A minibinder against a NusG-like N-terminal domain

A helix-borne tryptophan is the landmark of this site on the NusG-like N-terminal domain-containing protein from Mycoplasmatota. The site also takes in a strand available for backbone pairing and a patch of aromatic side chains. The structures and outcomes described here were all computed, and no binding was measured.

Target sequence: MENEMKWYMVTTIRGKEEKVVESLKNRVVSESLEEVISEFKVAMVPHITPSGKFKERNMFPGYIFVKMVMTNEAWFIVSCWIIRSKNKTYTSF

Starting design, 84 residues: DNEKVYVISPLRSDMSLEAFVTIDTDGRRRRVHYILTRNPKTGGFRVRGRDEKGREVKRISPNVLRALKRHYRFMLRAEKLLNQ

This is the structural model for those sequences.
Amino acid sequence: MENEMKWYMVTTIRGKEEKVVESLKNRVVSESLEEVISEFKVAMVPHITPSGKFKERNMFPGYIFVKMVMTNEAWFIVSCWIIRSKNKTYTSF
Amino acid sequence: DNEKVYVISPLRSDMSLEAFVTIDTDGRRRRVHYILTRNPKTGGFRVRGRDEKGREVKRISPNVLRALKRHYRFMLRAEKLLNQ
């Protein structure tokens, strides 16, 4: 029976992908879950505008990529954190 | 409509999507494990879900179905870009 680490595509908040990744990384460290949830990625690629300017764009807006072993704990932590991040601005004070 | 849908799915290149879905309705959360399979003859999708108690989910909301279909299309594209 295989219990391997795979890449998962995860729904998140469009426009806040990098903030969500930073927040989730910190949570994984504080929960000591690095062996289960190891990497996070926003699929940014370089793009040359018609004016010749270099920009980065998100190839999958509203999604992040997480390398993890799928367990009930990983599922709950990732999903719960993303839901909490949605309300971050004024949920306290 | 205050139903929010969060999908976690492995990257795959086959005709199926495995999706670990969290559905948040006004702060109430439920989790459903879905398998989405495309029928190549009709181009339609077959969706089967199991709730947290292992019971088959008989009904799928339009929001959930739309999220699964969008996720499926992005998954095929992401697999090509991230795996080379």

At the outset, the binder's first strand paired with the target's through backbone hydrogen bonds, V7 to target T11, S9 to target M9 and L11 to target W7. Binder F20, T22 and R31 gathered around target W75, while the binder's helix lay across target M9, F60, Y63 and F65. Every substitution below was made in the binder and compared with the running best, initially this design.

1. With F74M/L81G applied, predicted binding to the target was maintained. In the binder's helix, methionine kept the phenylalanine's contacts with target M9, F60 and Y63. Glycine gave up target F60, and binder L82 lost target F65, suggesting that this end of the helix contributed little as it stood. The starting design remained the running best.

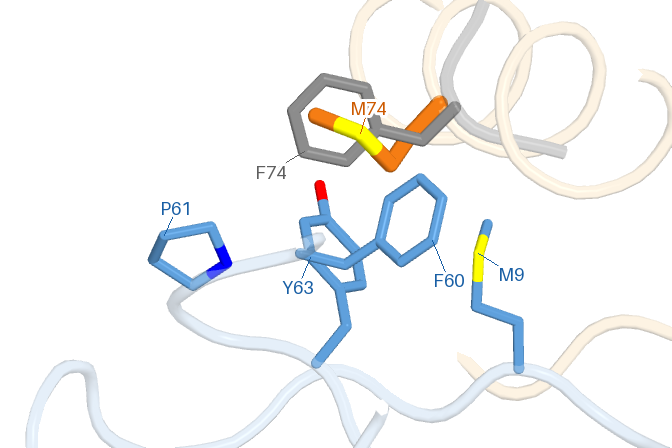
F74M beside target M9, F60, P61 and Y63, with the old side chain gray, the new one orange and the target's residues blue. Only one of the repeated predictions is pictured each time, with dashes for its possible hydrogen bonds; a bond that most other predictions lack is treated as absent in the text.

2. What Y6F produced was unaltered binding in the model, and it was not kept. On the binder's first strand, either ring rested against target I82 and I83, so the hydroxyl appeared dispensable.

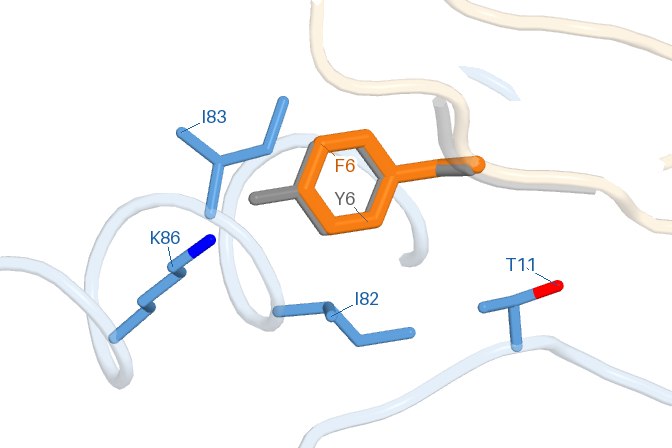
Y6F with target T11, I82, I83 and K86.

3. Following L82R, the binder was predicted to bind about as strongly as before. Arginine found no stable partner where leucine had met target F65, while binder F74 picked up target P61. The leucine's contact seemed expendable, but nothing was carried forward.

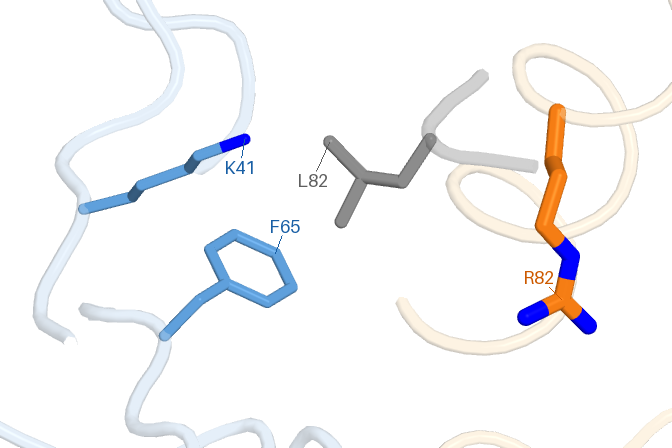
L82R with target K41 and F65.

4. With I8R/R31F applied, predicted binding was greatly reduced, and the complex could no longer be modelled with confidence. Binder I8 had nestled among target Y8, V10 and V78, and R31, on the third strand, had lain against target W75 and F76. Putting a charge in the isoleucine's hydrophobic niche was a plausible cause, though neither substitution was tried alone. Both were discarded.

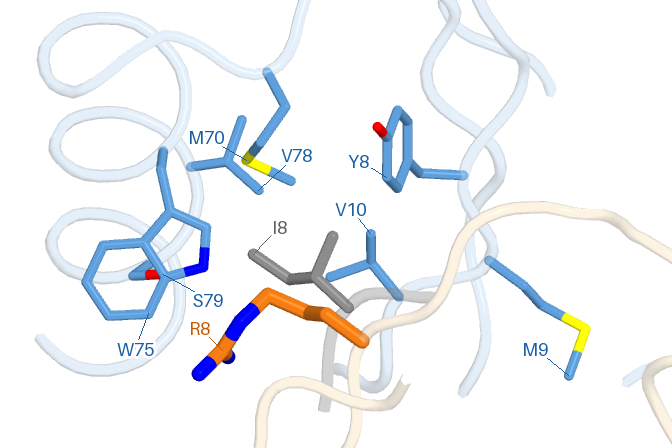
I8R with target Y8, V10, W75 and V78.

5. F74W produced essentially unaltered binding in the prediction. The larger ring retained target M9, F60 and Y63 and reached P61 too. There was evidently room for it, but no reward, and phenylalanine stayed.

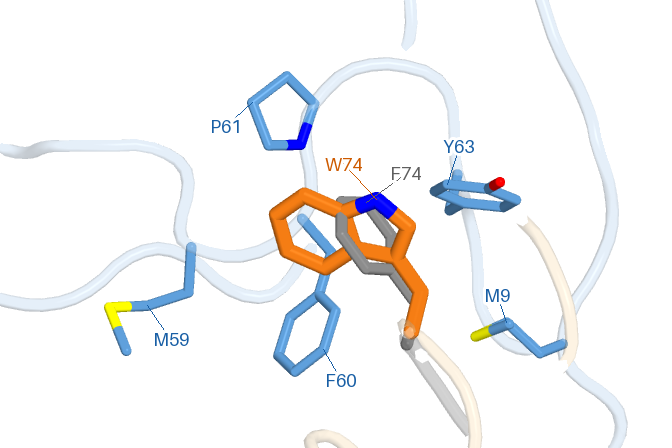
F74W with target M9, F60, P61 and Y63.

6. Following H71R/F74I, the binder was expected to bind much as before. Arginine preserved the histidine's hydrogen bond to the target M9 backbone and added one to target T11, but left target Y63. Isoleucine lost target F60, and binder V7 lost a hydrogen bond to target T11. Gains and losses may have cancelled, and the running best stood.

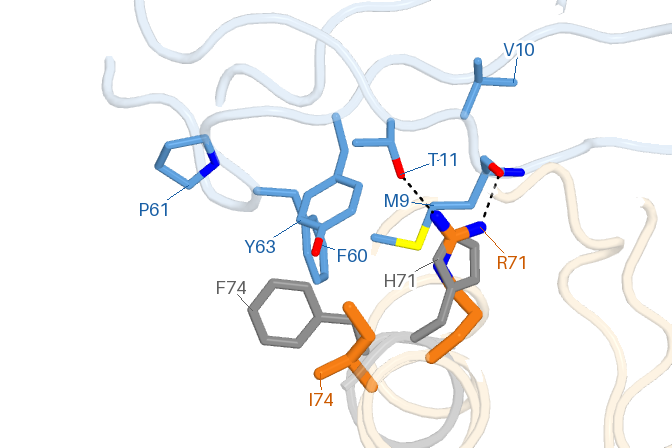
H71R/F74I with target M9, T11, F60 and Y63.

7. With M75Q applied, computed binding was maintained. Either side chain only grazed target M9 from the binder's helix, which probably explained why polarity mattered so little. Methionine was retained.

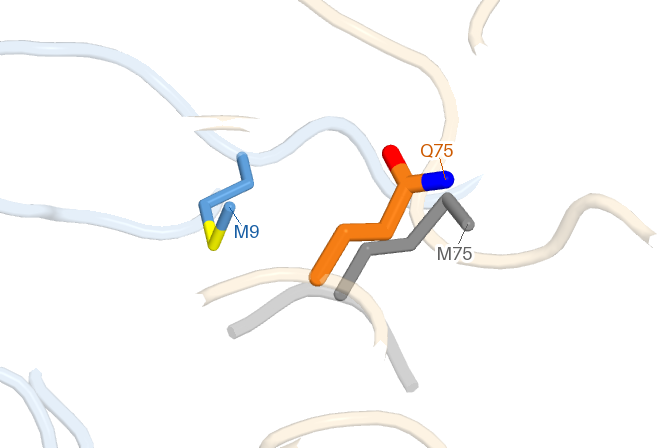
M75Q with target M9.

8. What F20L/V32W produced was far weaker predicted binding, and the pair was dropped. On the binder's second strand, leucine still met target M70 and W75 and also reached M1, while the new tryptophan lost the valine's faint contact with target W75. Binder I8 left target V78, and T22 lost its hydrogen bond to target S79. Despite new contacts from binder R29 and R31, the sheet seemed to sit less well on the target's helix.

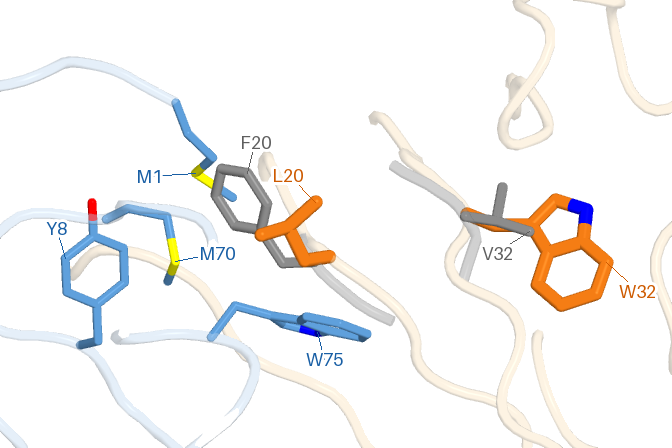
F20L/V32W with target M1, Y8, M70 and W75.

9. Following F20N, the binder was predicted to bind far more weakly, so phenylalanine stayed. Asparagine touched target W75 but not M70, and the bond from binder T22 to target S79 vanished again. This isolated position 20 and suggested that a small polar group could not replace a broad hydrophobic ring there.

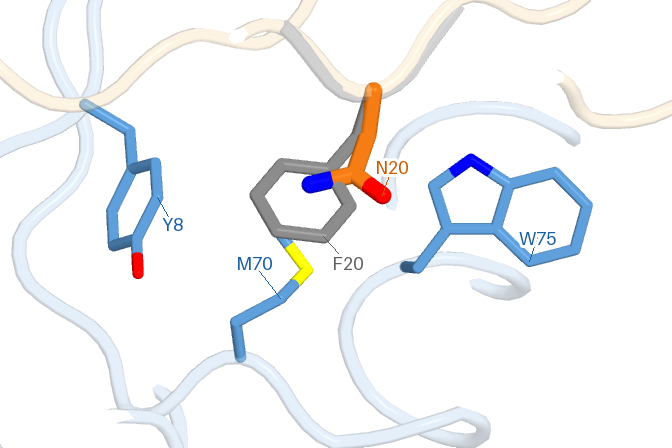
F20N with target Y8, M70 and W75.

10. With R31Q/A78Q applied, modelled binding was reduced, and neither was kept. Binder Q31 stayed on target W75 and hydrogen-bonded to S79 but lost F76; binder Q78, in the helix, kept target F60 but lost F65. Binder H33 gained contact with target W75 as T22 lost its hydrogen bond there. Either retreat from an aromatic ring could have been responsible.

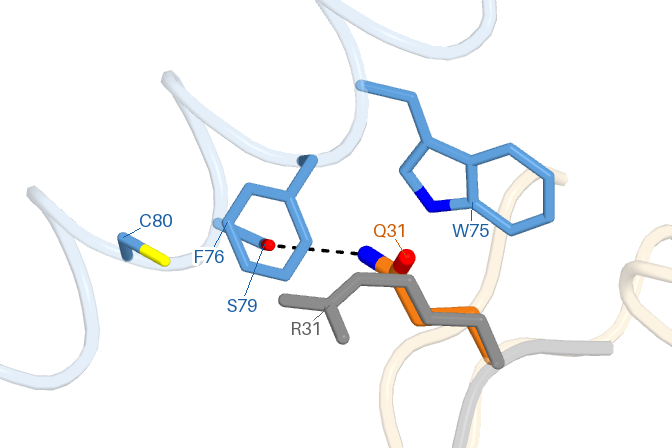
R31Q with target W75, F76, S79 and C80.

11. S9H produced much weaker binding in the prediction and was set aside. Histidine kept the serine's backbone pairing with target M9 and added side-chain contact. However, binder V7 lost its hydrogen bonds to target T11, and T22 its bond to target W75. The extra bulk probably pried the paired strands apart.

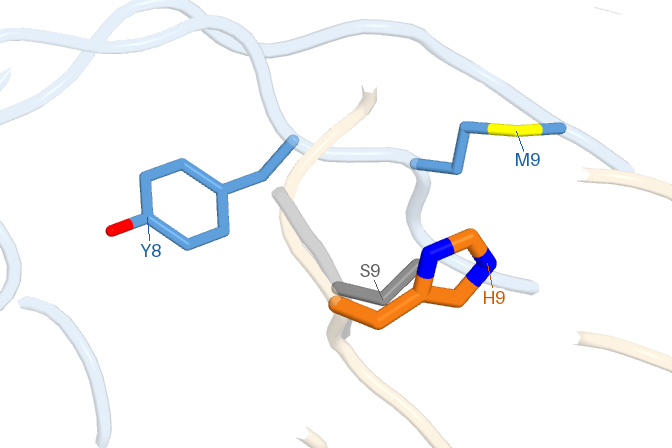
S9H with target Y8 and M9.

12. Following H71R/F74T, predicted binding was about as strong as before, leaving the running best unchanged. Arginine again added a hydrogen bond to target T11 while binder V7 lost one, and binder T22 and A78 also shed contacts. Even threonine reached target M9, F60 and Y63, so position 74 did not seem to need a ring.

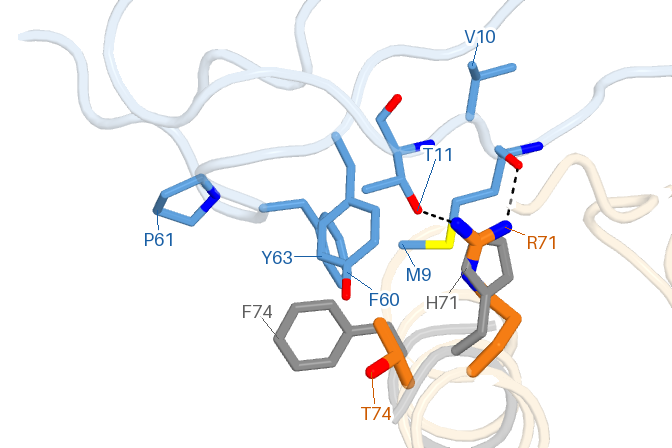
H71R/F74T with target M9, T11, F60 and Y63.

13. With P10W applied, binding was presumably maintained, going by the model. Tryptophan lay against target Y8 as proline had. Binder L11 came away from target W7, while binder H71 gained a hydrogen bond to target T11 and M75 settled against target M9. The reshuffle brought no net benefit and was not kept.

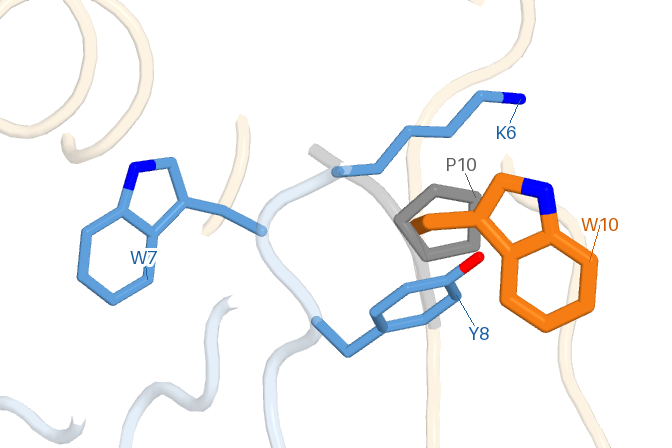
P10W with target K6, W7 and Y8.

14. What K4D produced was unaltered predicted binding. Near the start of the binder's first strand, aspartate formed a salt bridge with target K86, which lysine had only brushed. Peripheral ion pairs often gain little in competition with water, as may have happened here. Lysine stayed.

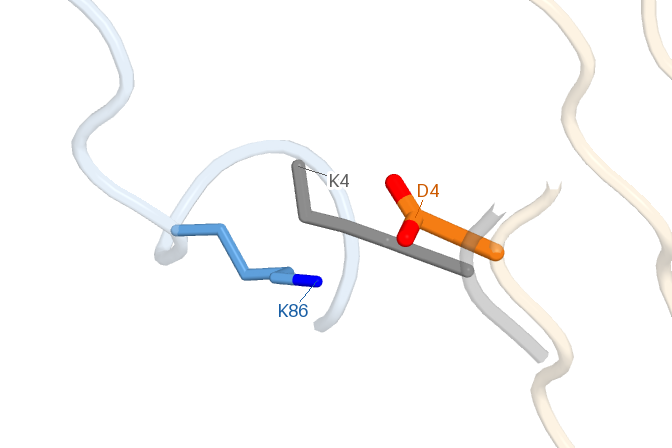
K4D with target K86.

15. Following P10R, the binder was predicted to bind more strongly, and this became the running best. Arginine lay along target Y8 and K6, despite sharing the lysine's charge. As with tryptophan, binder L11 left target W7 while H71 and M75 gained contacts, so those shifts alone were an unlikely explanation. H71 also lost its bond to the target M9 backbone. The reach to target K6 and a new contact between binder L82 and target W7 may have helped, but the cause remained uncertain.

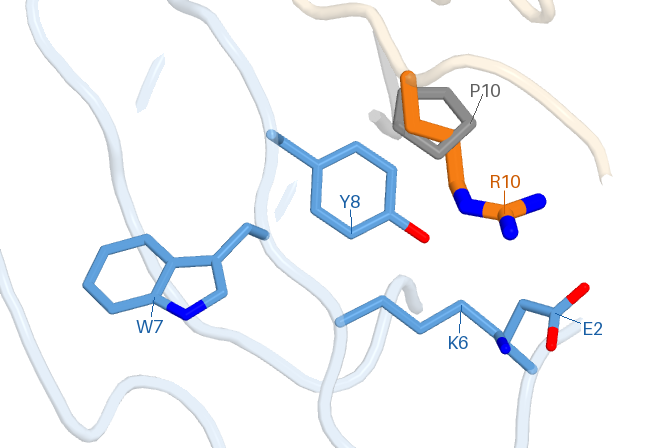
P10R with target E2, K6, W7 and Y8.

16. With F74L added to the P10R design, computed binding was maintained. Leucine covered the same target M9, F60 and Y63, in keeping with this position's tolerance, and was not carried forward.

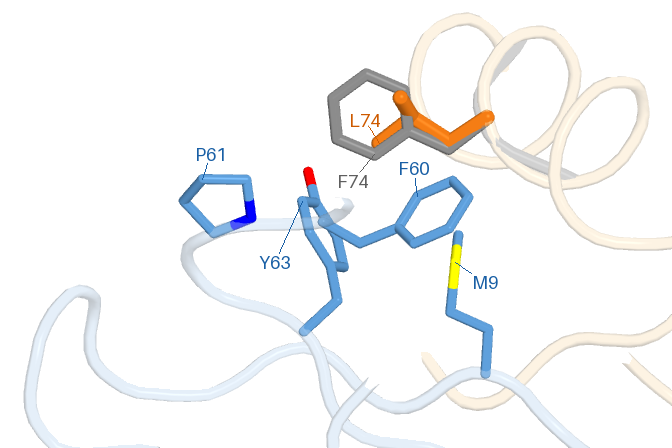
F74L with target M9, F60, P61 and Y63.

17. H71Q/L81W produced tighter predicted binding, and both joined P10R in the running best. Glutamine hydrogen-bonded to target T11, as histidine had, and recovered the bond to the target M9 backbone. Binder L81 had by then been touching only target M59, whereas tryptophan spread across target K41, V42, A43 and F65. The polar link, the broader packing or both could have accounted for the gain.

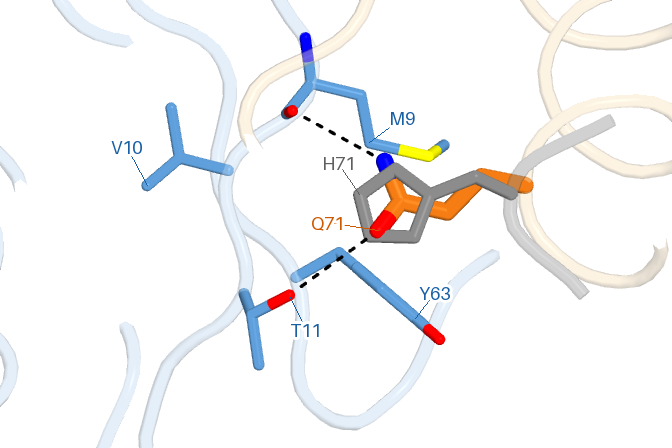
H71Q with target M9, V10, T11 and Y63.

18. Following Y6F/S9I, the binder was expected to bind more weakly, and the pair was dropped. Phenylalanine kept target I82 but lost I83 and K86. Isoleucine retained the backbone pairing and pressed against target M9, while binder Q71 left that residue to hydrogen-bond with target Y63. Since Y6F had been neutral alone, albeit in the starting design, bulk at position 9 was the likelier cause.

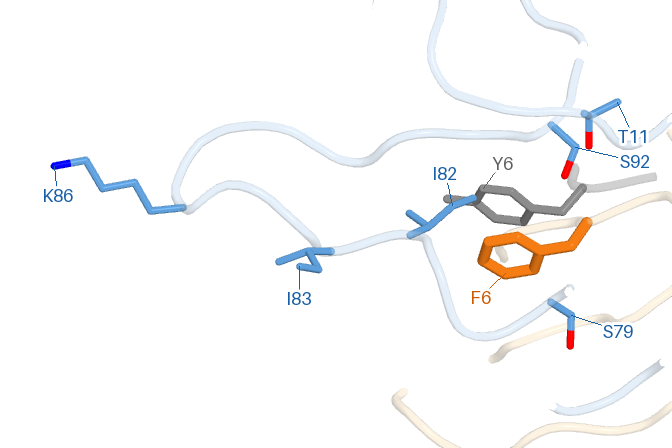
Y6F with target T11, I82, I83 and K86.

19. With R70K/Q71N applied, predicted binding was maintained. Lysine kept contact with target Y63 without the arginine's close approach to the like-charged target R14. The shorter asparagine traded hydrogen bonds to target M9 and T11 for one to Y63. With no net gain, the running best stood.

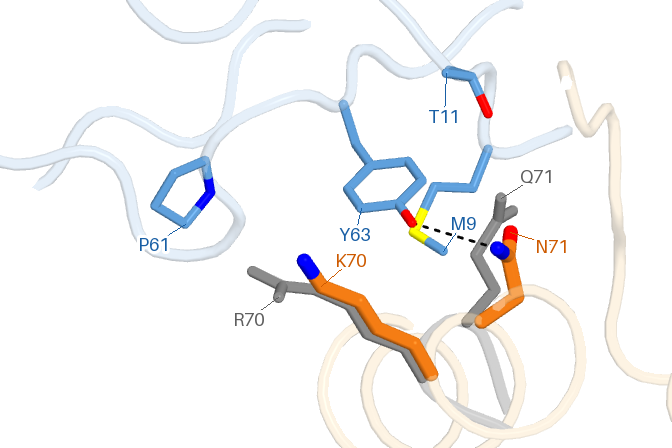
R70K/Q71N with target M9, T11, P61 and Y63.

The best design overall came from step 17 and carried P10R/H71Q/L81W. It was modelled with a confident interface and predicted to bind far better than the start.

Final design: DNEKVYVISRLRSDMSLEAFVTIDTDGRRRRVHYILTRNPKTGGFRVRGRDEKGREVKRISPNVLRALKRQYRFMLRAEKWLNQ

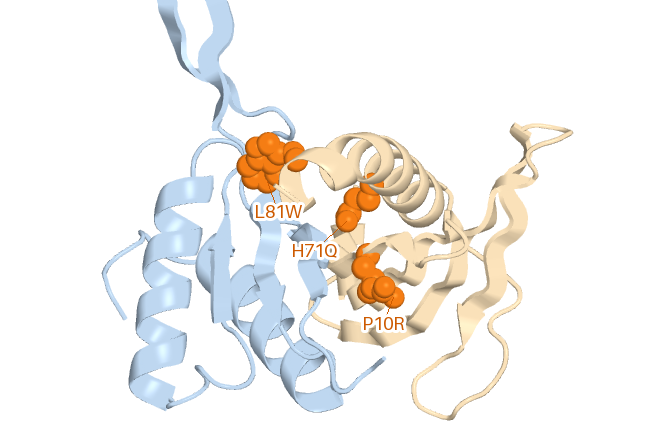
The final complex, with the target pale blue, the binder pale orange and the side chains that differ from the start as orange spheres.

For this target, the predictions favored a binder strand paired with target M9 and T11, with a small residue at binder position 9 and, probably, a hydrophobic one at 8 facing target Y8, V10 and V78. They favored phenylalanine at binder 20 against target M70 and W75, and arginine at 10 along target K6 and Y8. In the binder's helix, a hydrogen-bonding glutamine at 71 and a broad tryptophan at 81 were favored as a pair, while positions 74, 75 and 82 appeared permissive.

The changes to avoid were bulk at binder 9 and a small polar residue at 20. On the less certain evidence of paired substitutions, the predictions also argued against a charge at 8 and against giving up the contacts of binder R31 and A78 with target F76 and F65.